The target was a putative N-acetyltransferase from an unclassified Methanothrix. Its binding site spanned strands, helices and a tyrosine-rich loop, which the starting nanobody engaged mainly through CDR3 and CDR2.

Target sequence: MTPCSREFSVRQARLSDLPSLMEIEAQCFPEETAFPQGMFVFLIRNARTLVAFKHTGELAGFIIGYPSGRTGIIYTLDVAPIFRRRGLATLLLSSLEVELGRCGARRFRLEAARDDPVARHLYRQAGYVEKEALRDYYGPGRWAVRMWKEALP

Starting nanobody: QVQLVETGGGLVQPGGSLRLSCTASGFSIDDYLMNWVRQAPGKGLEWLSGIIGEPGFIYYADSVKGRFTISRDNAKNTLYLQMNSLQPDDTAVYFCAKQAPHRVSLYGSGSEVIWGQGTQVTVSS

Structure prediction before any mutation:
Amino acid sequence: MTPCSREFSVRQARLSDLPSLMEIEAQCFPEETAFPQGMFVFLIRNARTLVAFKHTGELAGFIIGYPSGRTGIIYTLDVAPIFRRRGLATLLLSSLEVELGRCGARRFRLEAARDDPVARHLYRQAGYVEKEALRDYYGPGRWAVRMWKEALP
Amino acid sequence: QVQLVETGGGLVQPGGSLRLSCTASGFSIDDYLMNWVRQAPGKGLEWLSGIIGEPGFIYYADSVKGRFTISRDNAKNTLYLQMNSLQPDDTAVYFCAKQAPHRVSLYGSGSEVIWGQGTQVTVSS
């Protein structure tokens, strides 16, 4: 079995990736909550948007973040369902952290659903610490936890 | 307790301007993707503009770019849409919408979109 780093690579998103990004988004989120096309165009152009792809060219996931002062914000992380549990979320997250660090981030921040133990475990394993509860962040009764990680010197 | 209230709609002549306001209660708007969305008679939803983060990432639909400007006042917890050069096909109900950014997607953990009641904008002579 080929290790994840040999099967997949990470790069900056391009506008030509838009159809694939929207397809992954649709697999990951209901239509009512999926990001609209105009938002993806904006994020590709202005945020740090990274894609994971197979050597055959197929996109498997993406991550979006941006610097806010000395804090790197992890905005969203999508892995297509058929590619999950192969370390892609970890690969995308670490790649974005390197990129945000190059932009001057001294710490990273994200939010995860309080009732999503898989996501919370992923981020804890990546060195994130839960600090704040955010009431109704994802909708009525749907709390988030805000998590932080210090950037290495 | 979470509430969005839009104001500022009305009747305006072609070429005119309106400023819509959306006052939020029960949450801080600078933590969320805040959007303006409209629905013209007999049509689906059109996502017009949104703002998130600090210093604020802003997007616009091509149909309104250059004519509409989104802004917010965090101290008043209020989102704005300045609409210039209005035309009859801008006639619609305009909604403010709150949406949390997505994080790791693991099916069934999507964010609800929270809507205001909407405000009618009518552009006619």

All structures and binding effects described here were computed, not measured. Numbering is sequential along each chain, not by an antibody scheme. Each candidate was made from the best design so far, called the reference, and compared with it.

## Candidate 1: F57N

For F57N, the model expected binding to hold. In CDR2, phenylalanine had rested against target F42 and Y66, whereas asparagine only grazed F42. Binder I52 gained contact with target F42, perhaps compensating. The reference stayed.

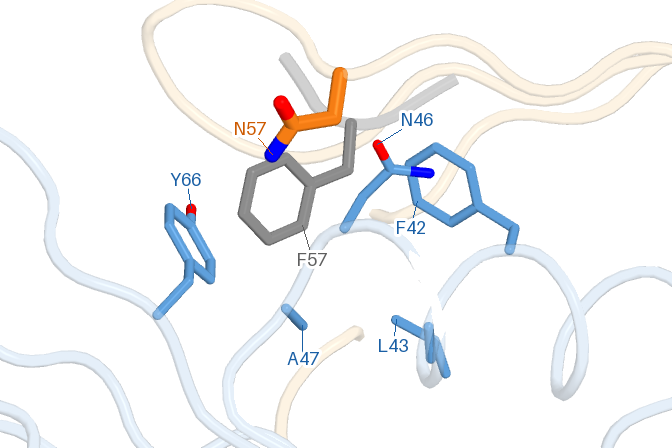
F57N near target F42 and Y66, with the old side chain gray, the new one orange and target residues blue. The close-ups each come from a single predicted structure, whose polar contacts are dashed; only those that persist from model to model count as bonds in the text.

## Candidate 2: H102D and R103W

Carrying H102D and R103W, the binder was severely impaired in predicted binding. In CDR3, H102 had brushed target Y75 and T76, and R103 had shared a backbone hydrogen bond with target L77. No reliable pose emerged to explain the loss, and both substitutions were dropped.

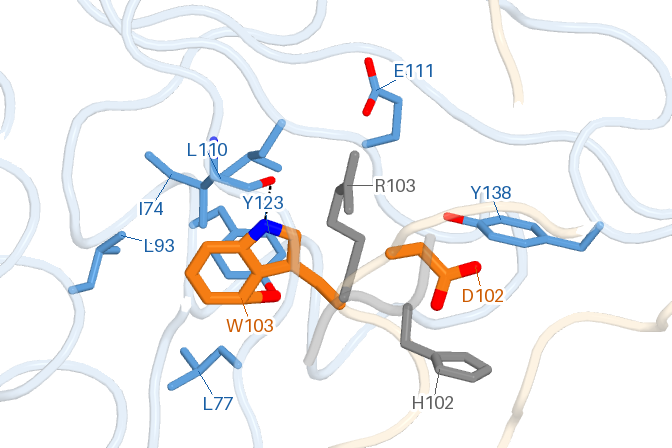
H102D and R103W with target I74, L77, E111 and Y123.

## Candidate 3: Y59R and A100Y

With Y59R and A100Y, the nanobody was predicted to be a far weaker binder. Y59 in CDR2 had lain against target M39 and F42, and A100 in CDR3 against target Y137 and Y138. Charge on a greasy patch or crowding beside the tyrosines might have been responsible, but the pose was too uncertain to tell. Neither was kept.

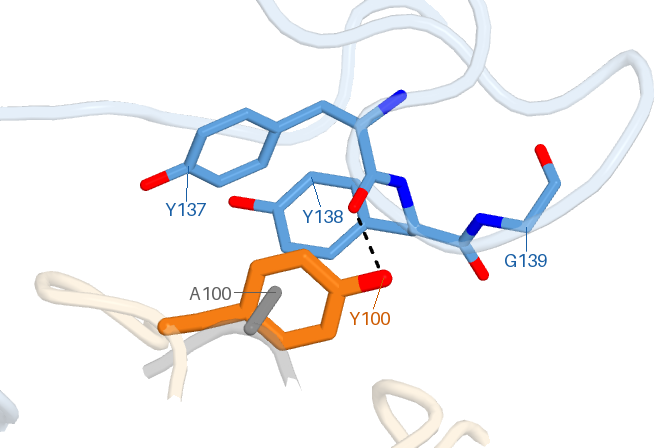
A100Y beside target Y137, Y138 and G139.

## Candidate 4: A100L and I114Y

For A100L and I114Y, binding was expected to fall. Leucine preserved alanine's contacts with target Y137 and Y138, but Y114, at the end of CDR3, only skimmed target P140, where isoleucine had packed. The binder shifted, and its I52 and Y59 lost target Y75 and M39, respectively. Added bulk may have displaced it; the pair was discarded.

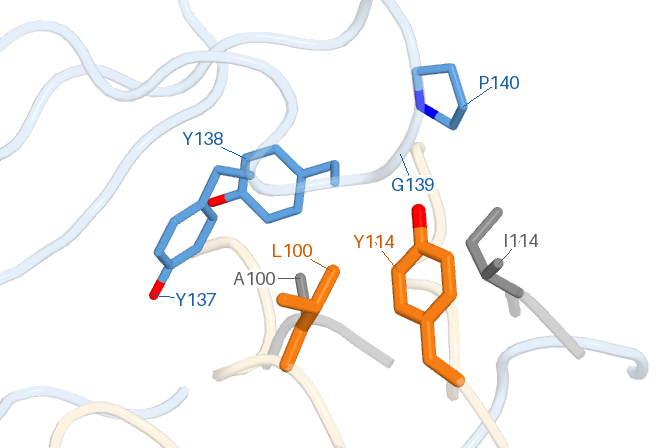
A100L and I114Y along target Y137 to P140.

## Candidate 5: H102Y and S111I

Carrying H102Y and S111I, the binder improved in predicted binding. Where histidine had made only glancing contacts, Y102 packed against target I73, Y75 and E111, and its backbone hydrogen-bonded to target Y138. I111, also in CDR3, kept serine's contact with target Y138 and added target F29 and T33. Both larger side chains plausibly filled available space, though their contributions could not be separated. This became the reference.

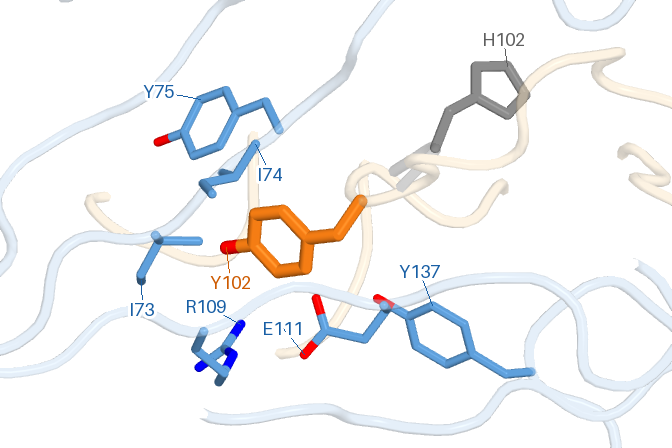
H102Y near target I73, Y75 and E111, with the old binder overlaid on the new pose.

## Candidate 6: A100F and R103Q

With A100F and R103Q, the nanobody was modelled as a much weaker binder. In the new reference, R103 formed a salt bridge with target E25 and nestled among target F29, F35, T76 and Y138, while A100 still adjoined target Y137 and Y138. Lost charge or added bulk could have mattered, but no dependable pose showed which. The reference stood.

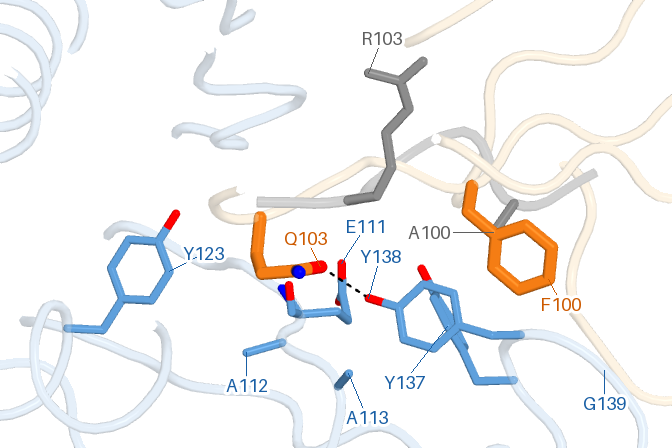
A100F and R103Q with target E111, Y123, Y137 and Y138.

## Candidate 7: G110E and V113E

For G110E and V113E, the model expected binding to fall sharply. In CDR3, the G110 backbone had hydrogen-bonded to target R142, and V113 had leaned on target T33. The candidate could not be placed confidently and was dropped, leaving each glutamate's role open.

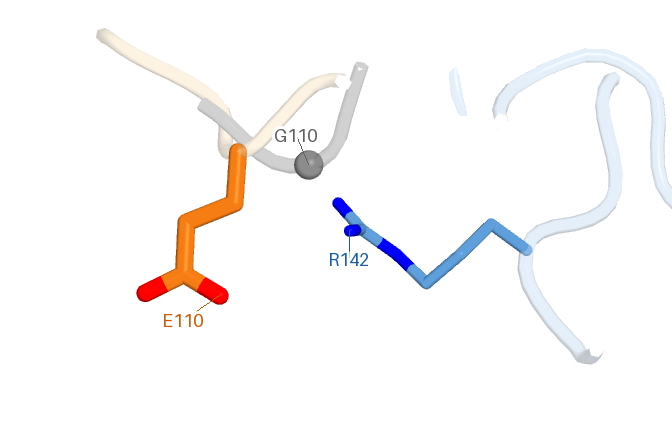
G110E beside target R142.

## Candidate 8: G110E

Carrying G110E alone, the binder improved in computed binding and became the reference. Glutamate gave up the hydrogen bond to target R142 and only brushed that residue and target Y138, while binder V113 gained target E32. Attraction to the arginine may have helped, but the contacts offered no clear explanation. The comparison implicated V113E in the previous loss, possibly because it put negative charge near target E32.

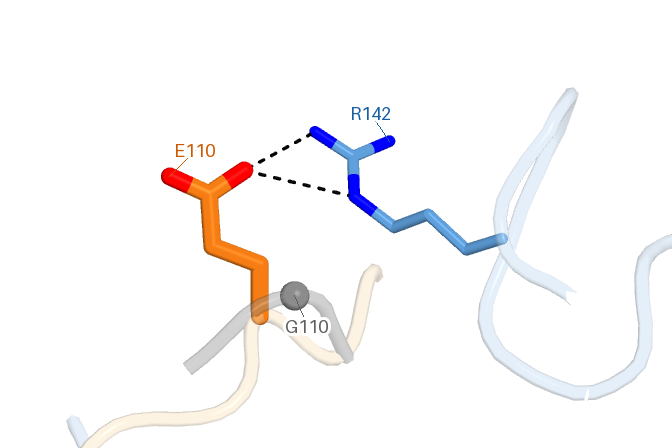
The single substitution G110E near target R142.

## Candidate 9: V104A and Y107P

With V104A and Y107P, the nanobody was predicted to bind much like the reference. In CDR3, alanine shed valine's packing against target I74, T76, L77 and A112, yet kept target L110 and Y123 and both backbone hydrogen bonds, to target E111 and Y123. Proline retained tyrosine's contact with target R84 and added target C28. The preserved bonds may have cushioned the change, which was not carried forward.

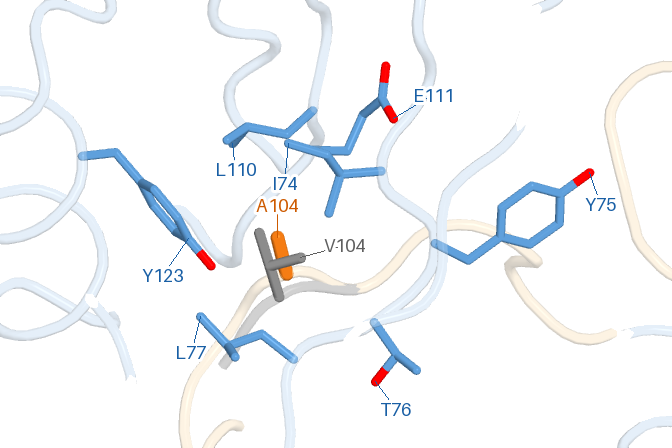
V104A among target I74, L77, L110 and Y123.

## Candidate 10: F57R and Q99L

For F57R and Q99L, predicted binding fell steeply. Arginine lost the ring's packing against target F42 and Y66. Leucine, in CDR3, forfeited glutamine's hydrogen bond to the target T33 backbone and settled against target F35, M39 and Y75. The pose moved, and new contacts, including a salt bridge from binder D31 to target R109, apparently did not compensate. Both were dropped.

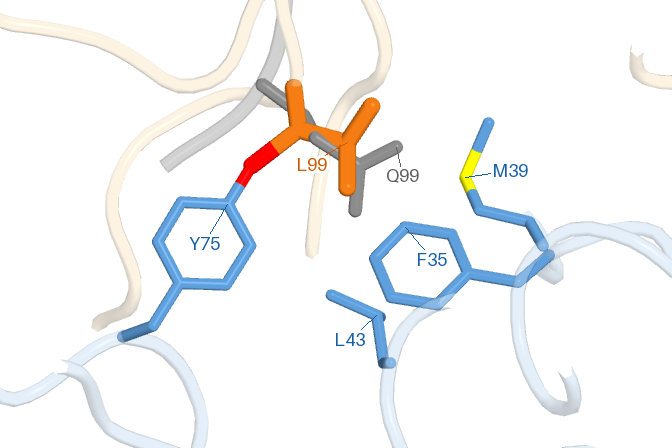
Q99L near target F35, M39 and Y75, with the old binder overlaid on the new pose.

## Candidate 11: Y107M

Carrying Y107M, the binder was essentially unchanged in predicted binding. Tyrosine had rested on target R84, whereas methionine reached target V118, seemingly an even trade. The reference stayed.

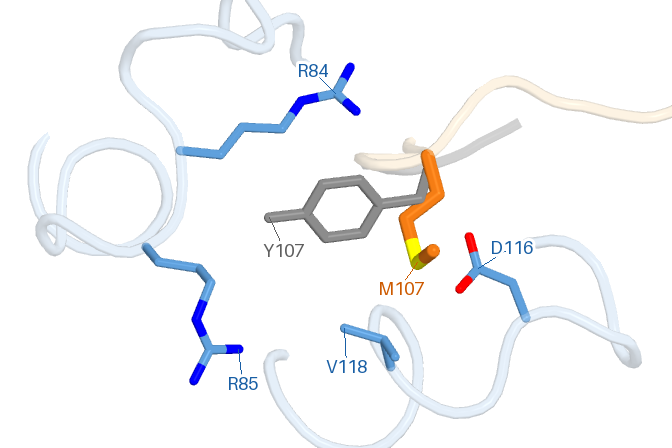
Y107M near target R84 and V118.

## Candidate 12: R103G

With R103G, the nanobody was predicted to be a far weaker binder. Glycine lost the salt bridge to target E25, the packing against target F29, F35 and Y138, and hydrogen bonds to target T33, Y75 and T76. Neighbouring binder Y102 also lost target I73 and Y75. This rejected substitution isolated the arginine's importance, suggesting that its charged tip and long stem anchored the loop.

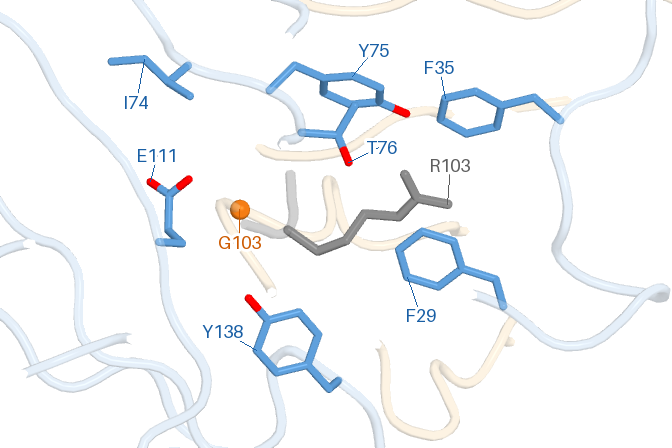
R103G among target F29, F35, T76 and Y138.

## Candidate 13: P101T and R103V

For P101T and R103V, the model expected a large drop in binding. Threonine turned proline's faint contacts into packing against target Y75 and a hydrogen bond to target Y137. Valine lay against target I74, T76, L110 and Y123, but the salt bridge vanished and binder Y102 again lost contacts. Given R103G, removing arginine was the likelier cause. Neither was kept.

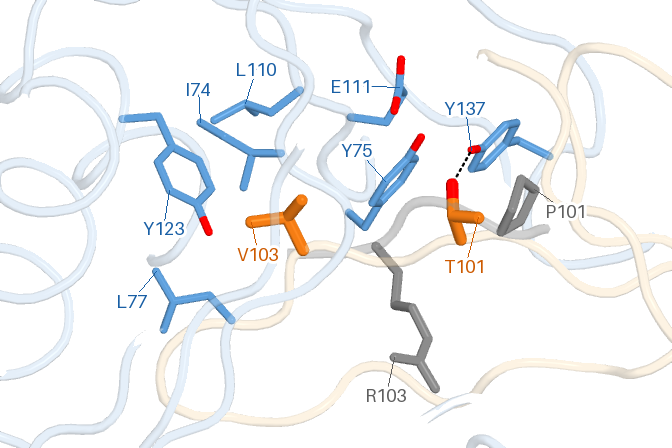
P101T and R103V with target I74, Y75, Y123 and Y137.

## Candidate 14: V104A and S109T

Carrying V104A and S109T, the binder improved in modelled binding. Alanine again packed less than valine while preserving the backbone bonds. In CDR3, S109 had lacked a steady partner, whereas threonine, with its extra methyl group, met target A113 and Y138. That may have helped, although neither substitution was tested alone. Both entered the reference.

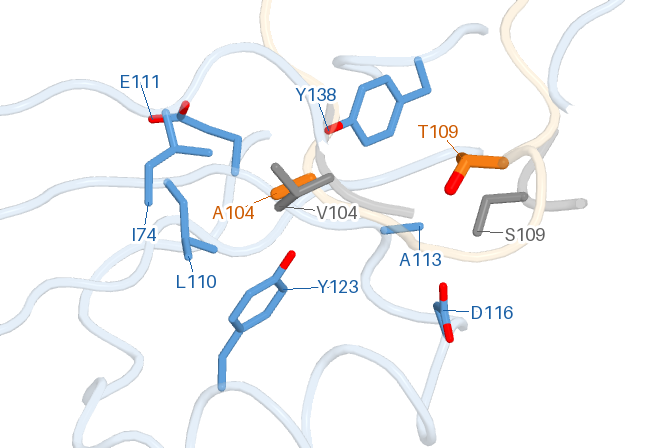
V104A and S109T with target L110, A113, Y123 and Y138.

## Candidate 15: G53P and Y107W

With G53P and Y107W, the nanobody was predicted to be a stronger binder. Tryptophan's broader ring kept tyrosine's contacts, by now target R84 and V118, and added target R85. Binder position 53 had no steady contact before or after, but proline may have stiffened CDR2, where I52 gained target L43 and F57 gained target N46. Both were kept, their separate effects unknown.

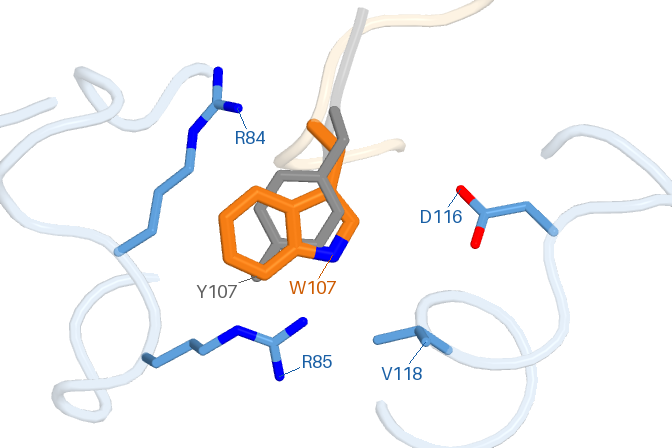
Y107W beside target R84, R85 and V118.

## The final design

Candidate 15 was the overall best, with predicted binding far better than the start. It carried G53P, H102Y, V104A, Y107W, S109T, G110E and S111I.

Final sequence: QVQLVETGGGLVQPGGSLRLSCTASGFSIDDYLMNWVRQAPGKGLEWLSGIIPEPGFIYYADSVKGRFTISRDNAKNTLYLQMNSLQPDDTAVYFCAKQAPYRASLWGTEIEVIWGQGTQVTVSS

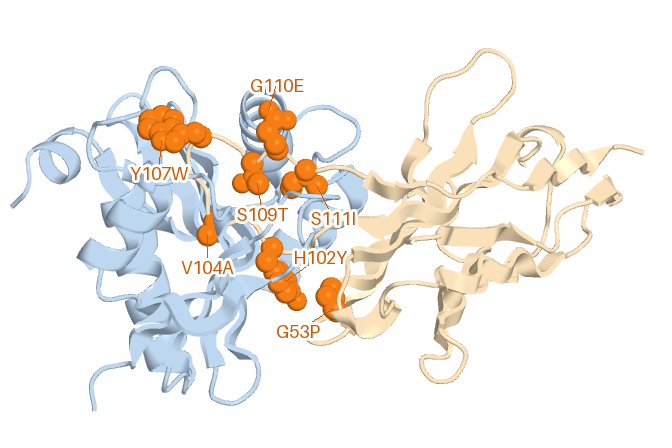
The final complex, with the target pale blue, the binder pale orange and side chains changed from the start as orange spheres.

The predictions favored a CDR3 built around arginine at 103, paired with target E25 and flanked by aromatic rings. Around it, they favored tyrosine at 102 against the target strands, isoleucine at 111 beside target F29, threonine at 109 beside target Y138 and tryptophan at 107 near target R84, although each arrived with a second substitution. Glutamate at 110 helped on its own, and alanine sufficed at 104, where the backbone made the hydrogen bonds. In CDR2, I52, F57 and Y59 covered the hydrophobic patch around target M39 and F42, though asparagine was tolerated at 57.

The predictions argued most clearly against replacing binder R103 or adding glutamate at 113 alongside E110. Larger residues at binder position 100 and arginine at 57 or 59 also looked best avoided, but that evidence came only from paired substitutions.